The target is a DGC domain protein from Methanocella: MGTNSSDGTIALLTCSSPSNAGRIAIRAAVTLLQFNPGRMEWAQLKQPIEDIEEVARSADKILIIDGCPTCCVEKKLGEMGMKADGHVIVTDLLGITKSMADIKGEEVRKVIEAIDRL

The starting binder is a nanobody (VHH): QVQLVESGGGLVQAGGSLRLSCTASGRTSELDAMAWFRQAPGKERDRVSAITLDFNITWYHDSVKGRFTISRDNAKNTVYLQMNSLKPEDTAVYYCAARDKGSRPGIDYADYWGQGTQVTVSS

Backbone model:
């Protein structure tokens, strides 16, 4: 599984949107960090570019969770001359519309499962 | 402060089942996850399973997937580890652990630990 490799570290990059899709991405990231201590580092798009770049460059593998097809995280990574090893888009994965609705545990669970498969 | 009390350990034949329980008391509203770890003689302590206290999202070590199930009761202060199809290599002291909200992942995986309960699986 992508998050349980016995070697190497993972950078997990997420959007920071307040929408349902963004909150699902952030909640999934927090949970993945909880389950992968010492193996995963997390950065959000709202952070300074140098912090995002440090997290991405220090890892052996880069995984992205974007909230919607605009793919702001992927674009930011491309601006830094880097490419993700795996990419999940929340609205596409779940078949949901971006909104301000409350998020559900099953939505977060599905994103985590998708990341684990990468 | 949080106190964790485990129960349900014992001796069982290979292929058998046990259910461990862990009850948390004290300032439990500050917890965001609970977990089971195990340690066999001469080995490092390994995380076996974990559950988040917000959405009940579960995690399992590959060695126990499909055989062990972590769950909570409706009171939310007790977690269980149902252990099926037990193997001799599952023999260990099993520890309940819990984590405070806002703790960052890292070298300190849990903020509170139980005393442990022995599980012995014989051939």

The site is built from two helical stretches of the target, one running from R27 to F35 and the other from G105 to I112, together with their adjoining loops. Numbering is sequential along each chain and follows no antibody scheme. The nanobody's CDR2 lies across both helices, CDR1 meets the target's Q34, and CDR3 and framework residue R47 approach the loop around the target's P37. Every structure here is computed, and the effect of each mutation is inferred from those models rather than measured. Each design is compared with the reference, meaning the best design so far, which at first is the starting nanobody.

Against the reference, the F55N variant loses heavily on predicted affinity. The binder's F55, in CDR2, packs against the target's R27, I103, K104, G105 and V108, a surface made of aliphatic side chains, backbone and the hydrocarbon stems of basic residues. With asparagine, the model cannot place the binder with confidence. A short, polar amide is probably a poor substitute for a ring that covers so much of this surface.

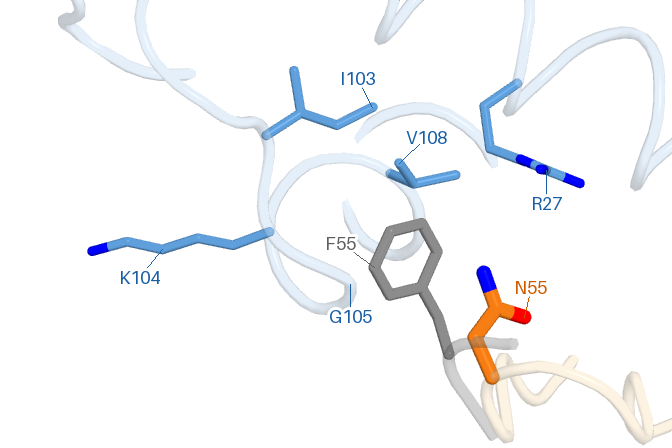
F55N beside the target's R27, I103, K104, G105 and V108, with the old side chain in gray, the new one in orange and target residues in blue. Here and below, any dashes link polar atoms that lie close in one sampled model; the description keeps to bonds found in a majority of the models.

With I57S, the binder is predicted to grip the target far worse. I57, also in CDR2, bridges the two helices by contacting the target's F35, V108 and I112. The serine variant has no reliable docked position, so its contacts cannot be read. Presumably a small hydroxyl-bearing side chain leaves this hydrophobic patch uncovered.

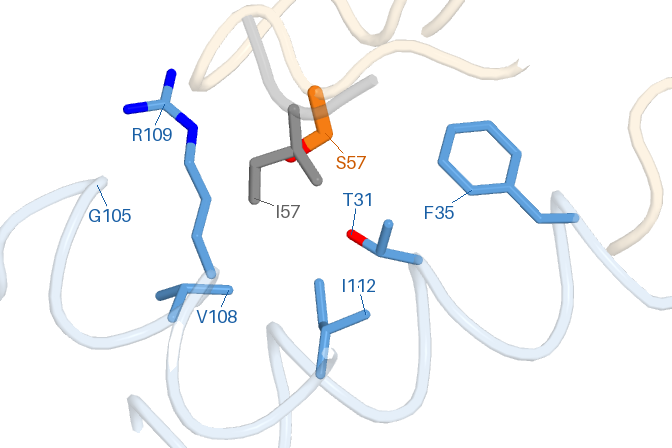
I57S with the target's T31, F35, G105, V108, R109 and I112.

For G106L, the predicted outcome is a loss of affinity. The binder's G106, in CDR3, only grazes the target's P37 and G38, and leucine makes no consistent contact with the target at all. The extra hydrocarbon finds no partner, and the loop may need glycine's small size or backbone freedom to come close.

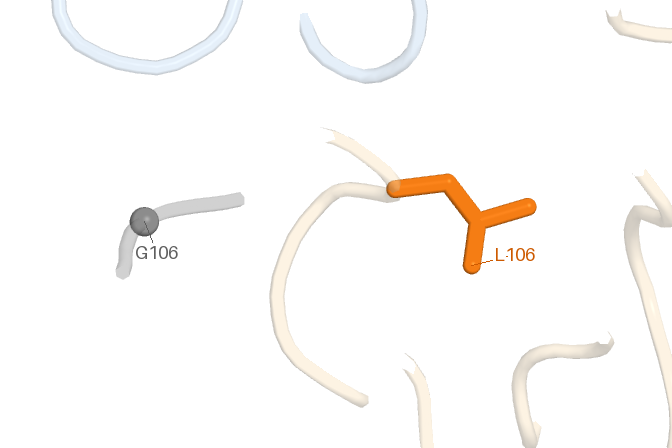
G106L, with the old binder laid onto the new pose and no target residue near enough to draw.

Of the reference and the I57H variant, the better predicted binder is the reference. Histidine keeps the isoleucine's contacts with the target's F35, V108 and I112, adds G105 and R109, and forms a hydrogen bond to the G105 backbone. A wider set of contacts is evidently not enough. The likely cost is burying a polar imidazole in a patch better matched by hydrocarbon.

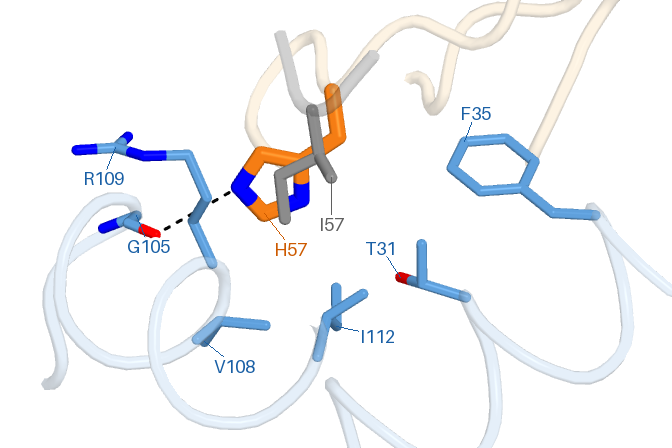
I57H among the target's T31, F35, G105, V108, R109 and I112.

W59Y yields a binder that is expected to grip the target less firmly than the reference. Both the CDR2 tryptophan and its replacement rest against the target's F35, so the partner is unchanged. The broader indole may simply cover that phenylalanine better than a phenol does.

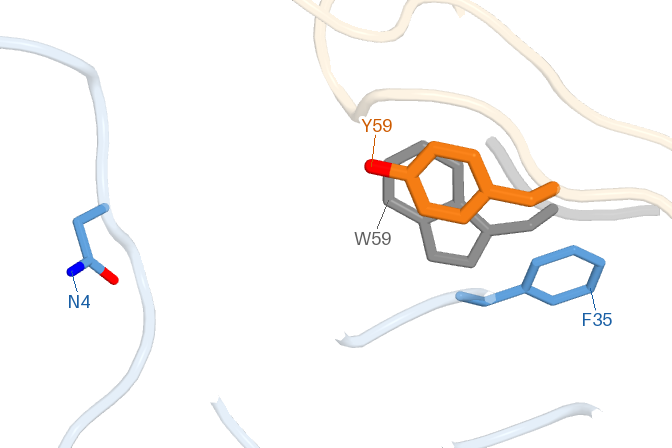
W59Y with the target's N4 and F35.

Against the reference, the A33L variant wins on predicted affinity. The binder's A33, in CDR1, scarcely reaches the target's Q34, whereas leucine packs against it. In the starting design that glutamine already hydrogen bonds to the binder's D32, and the longer side chain plausibly fills spare room beside it. A33L is carried forward into the new reference.

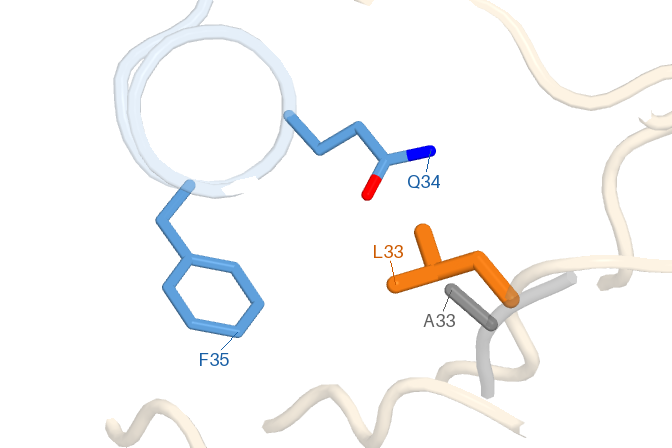
A33L next to the target's Q34 and F35.

With G106T, the binder grips the target worse in the prediction. In the current reference, the binder's G106 forms a main-chain hydrogen bond with the backbone of the target's G38. Threonine loses that bond and only brushes P37 and G38. Taken with the leucine result, this suggests that a side chain here, polar or not, hinders the close approach of the two backbones.

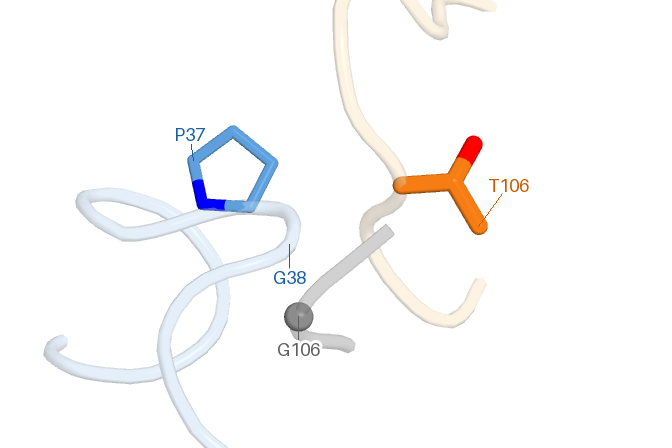
G106T near the target's P37 and G38, with the old binder laid onto the new pose.

For F55W+T58M, the computed result is a large loss of affinity. At binder position 55, tryptophan retains the packing on the target's R27, I103, G105 and V108, along with a backbone hydrogen bond to R109 that the reference also has, but it drops K104. At position 58, also in CDR2, threonine and methionine both make only glancing contact with the target's F35. The larger ring may fit less well, but these modest changes hardly explain so large a loss, and neither mutation can be blamed individually.

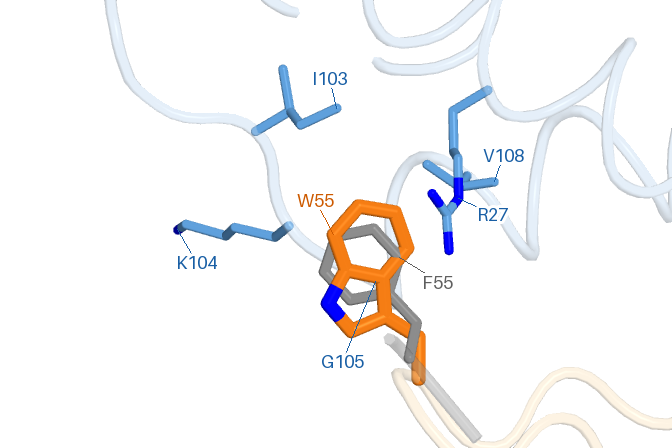
F55W against the target's R27, I103, K104, G105 and V108.

Between the reference and the I107S+D108G variant, the model favors the variant as the tighter binder. In CDR3, position 107 stays at the fringe of the target's P37, while position 108 goes from packing on that proline to just skimming it. Meanwhile the binder's P105 gains a contact with the target's V30. The loop may settle more comfortably with smaller residues, or benefit from losing a charge beside a nonpolar ring, but the two effects cannot be separated. Both mutations join A33L in the reference.

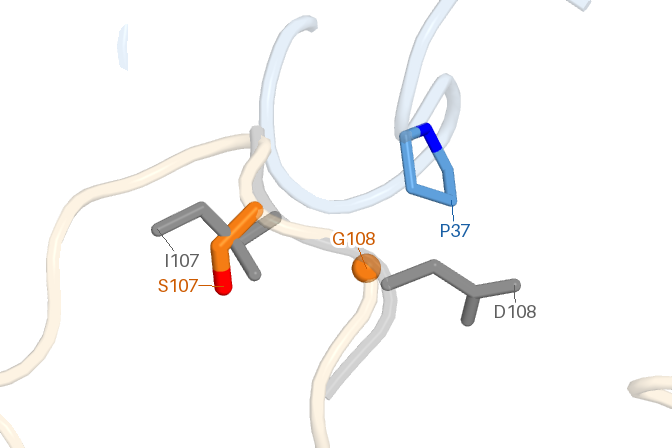
I107S+D108G beside the target's P37.

T52I yields a binder with a weaker predicted hold on the target than the reference has. The CDR2 threonine packs against the target's F35, and isoleucine keeps this contact while also reaching T31. The added contact does not pay off, perhaps because the threonine hydroxyl matters to the shape of the loop.

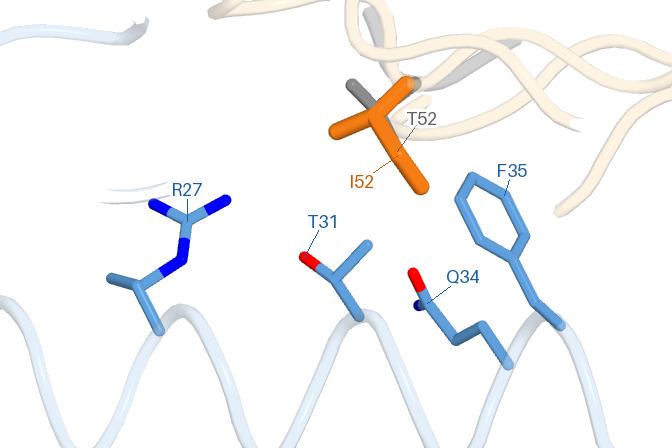
T52I with the target's R27, T31, Q34 and F35.

Set against the reference, the F55L variant loses on modelled affinity. Leucine still touches the target's R27 and G105 but gives up I103, K104 and V108. Hydrophobic character alone therefore seems insufficient at binder position 55, where the flat, extended phenyl ring spans a surface that leucine only partly covers.

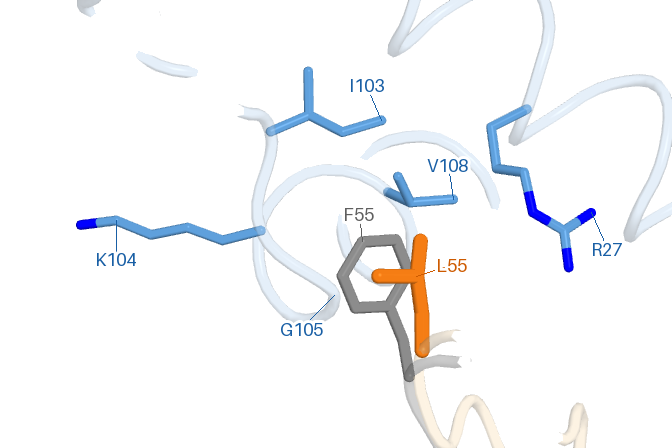
F55L facing the target's R27, I103, K104, G105 and V108.

With T52V, the binder is again expected to grip the target less well. Valine is nearly the same shape as threonine and packs on the same target residue, F35, so the contacts offer no explanation. Both valine and isoleucine lack the hydroxyl, which strengthens the inference that this group is useful, although no hydrogen bond from it to the target is seen.

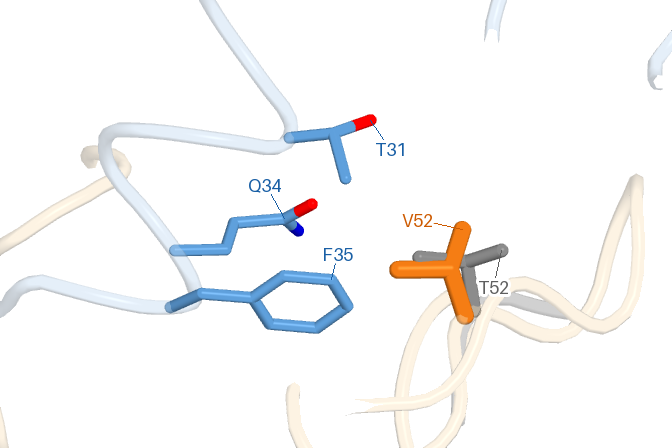
T52V near the target's T31, Q34 and F35.

For I57V+S107G, the prediction is a steep fall in affinity. The shorter valine at binder position 57 stays on the target's F35 and picks up T31, but no longer reaches V108 or I112 on the other helix. Glycine at binder position 107 loses the serine's faint contact with the target's P37. Either change could contribute, and this design alone cannot apportion the loss.

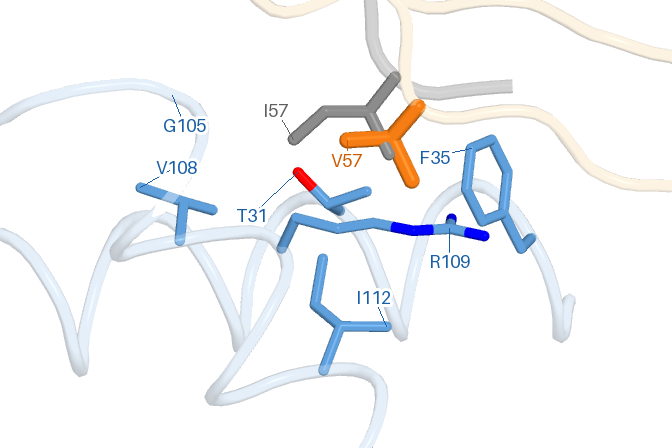
I57V with the target's T31, F35, G105, V108, R109 and I112.

Of the reference and the W59M variant, the reference is predicted to bind better. Methionine keeps contact with the target's F35 and adds T31. Nearby, the binder's Y109 gains packing on the target's P37 while its R47 loses it. As with tyrosine, the likeliest reading is that a smaller side chain cannot replace the broad, rigid face that tryptophan presents to F35.

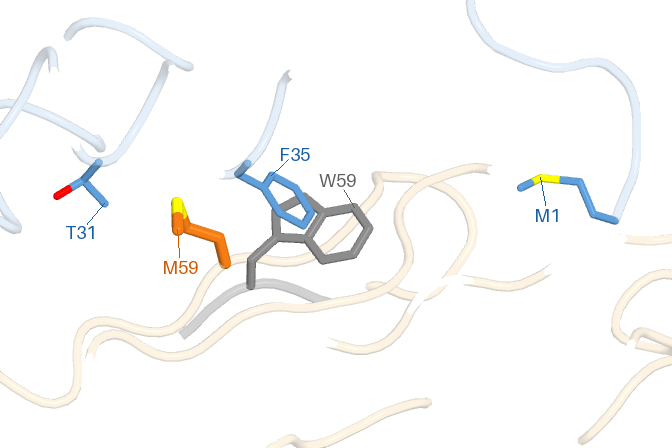
W59M with the target's M1, T31 and F35.

I57V on its own yields a binder that is predicted to grip less firmly than the reference. Valine again contacts the target's T31 and F35 and misses V108 and I112, suggesting that isoleucine's extra carbon is what lets it bridge the helices. The loss is smaller than for I57V+S107G, so S107G appears to add a penalty of its own, at least alongside valine.

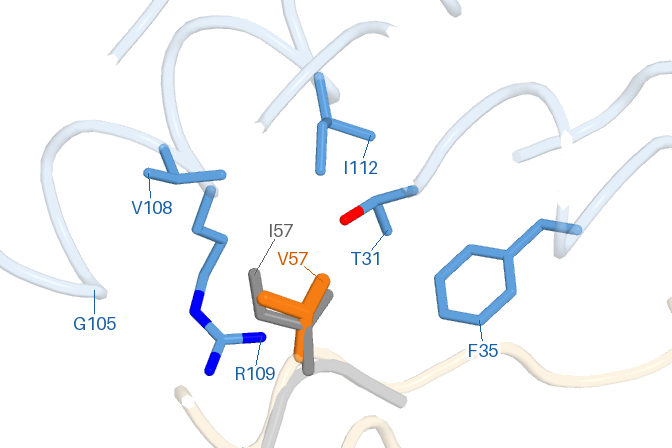
The single mutation I57V among the target's T31, F35, G105, V108, R109 and I112.

Against the reference, the A110Y variant comes out ahead on predicted affinity. Neither alanine nor tyrosine at this CDR3 position makes a lasting contact with the target, and the only change at the interface is that the binder's R47 stops packing on the target's P37. The contacts do not explain the gain, though an indirect effect on the conformation of CDR3 is possible. A110Y is added to the reference.

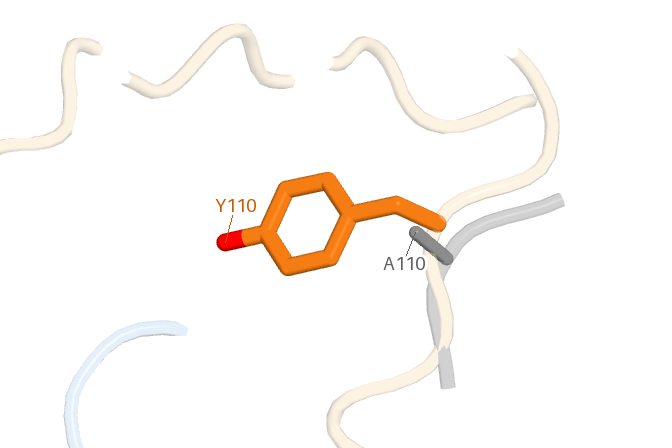
A110Y, with no target residue close enough to draw.

With T58D, the binder is predicted to grip the target about the same. The binder's T58 lies at the margin of the target's F35, whereas aspartate forms a salt bridge with the target's R109. The charges are complementary, but the attraction may only just repay the cost of stripping water from both groups. The reference keeps its threonine.

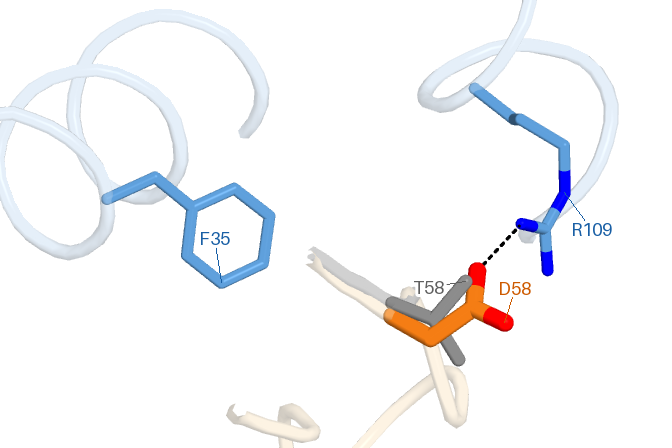
T58D with the target's F35 and R109.

The best design overall carries A33L+I107S+D108G+A110Y. It is predicted to bind far better than the starting nanobody, and its interface is modelled with confidence. Its sequence is: QVQLVESGGGLVQAGGSLRLSCTASGRTSELDLMAWFRQAPGKERDRVSAITLDFNITWYHDSVKGRFTISRDNAKNTVYLQMNSLKPEDTAVYYCAARDKGSRPGSGYYDYWGQGTQVTVSS

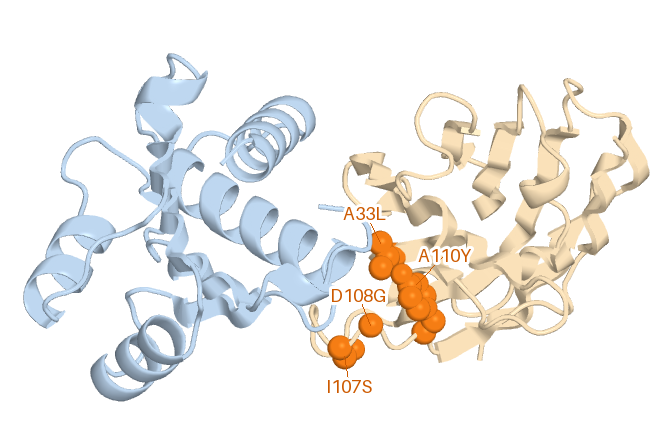
The whole final complex, with the target in pale blue, the binder in pale orange and the side chains that differ from the start as orange spheres.

The predictions favor a binder that encloses the target's F35 and covers the neighboring hydrophobic surface around V108 and I112. CDR2 does most of this, and none of the mutations tried there improves on it. The preferred residues are phenylalanine at 55 to span the target's R27 and I103 to V108, isoleucine at 57 to bridge the helices, and tryptophan at 59 and threonine at 52 against F35. In CDR1, leucine at 33 is favored over alanine for packing on the target's Q34.

Polar contacts surround this core in the final model, although their individual worth is untested. The binder's D54 and R104 form salt bridges with the target's R27 and E41, respectively, its D32 hydrogen bonds to Q34, and its R47 binds the backbone of Q34 and F35. In CDR3, P105 packs on the target's V30 and L33, and the predictions favor glycine at 106 for backbone pairing with the target's G38, serine and glycine together at 107 and 108, and tyrosine at 110 for reasons that remain unclear.

The models argue against polar or smaller residues at binder positions 55 and 57, smaller side chains at 59, purely aliphatic replacements at 52 and added bulk at 106. They also caution against trusting a new hydrogen bond or salt bridge for its own sake, since on this target predicted affinity seems to depend more on preserving the close nonpolar fit.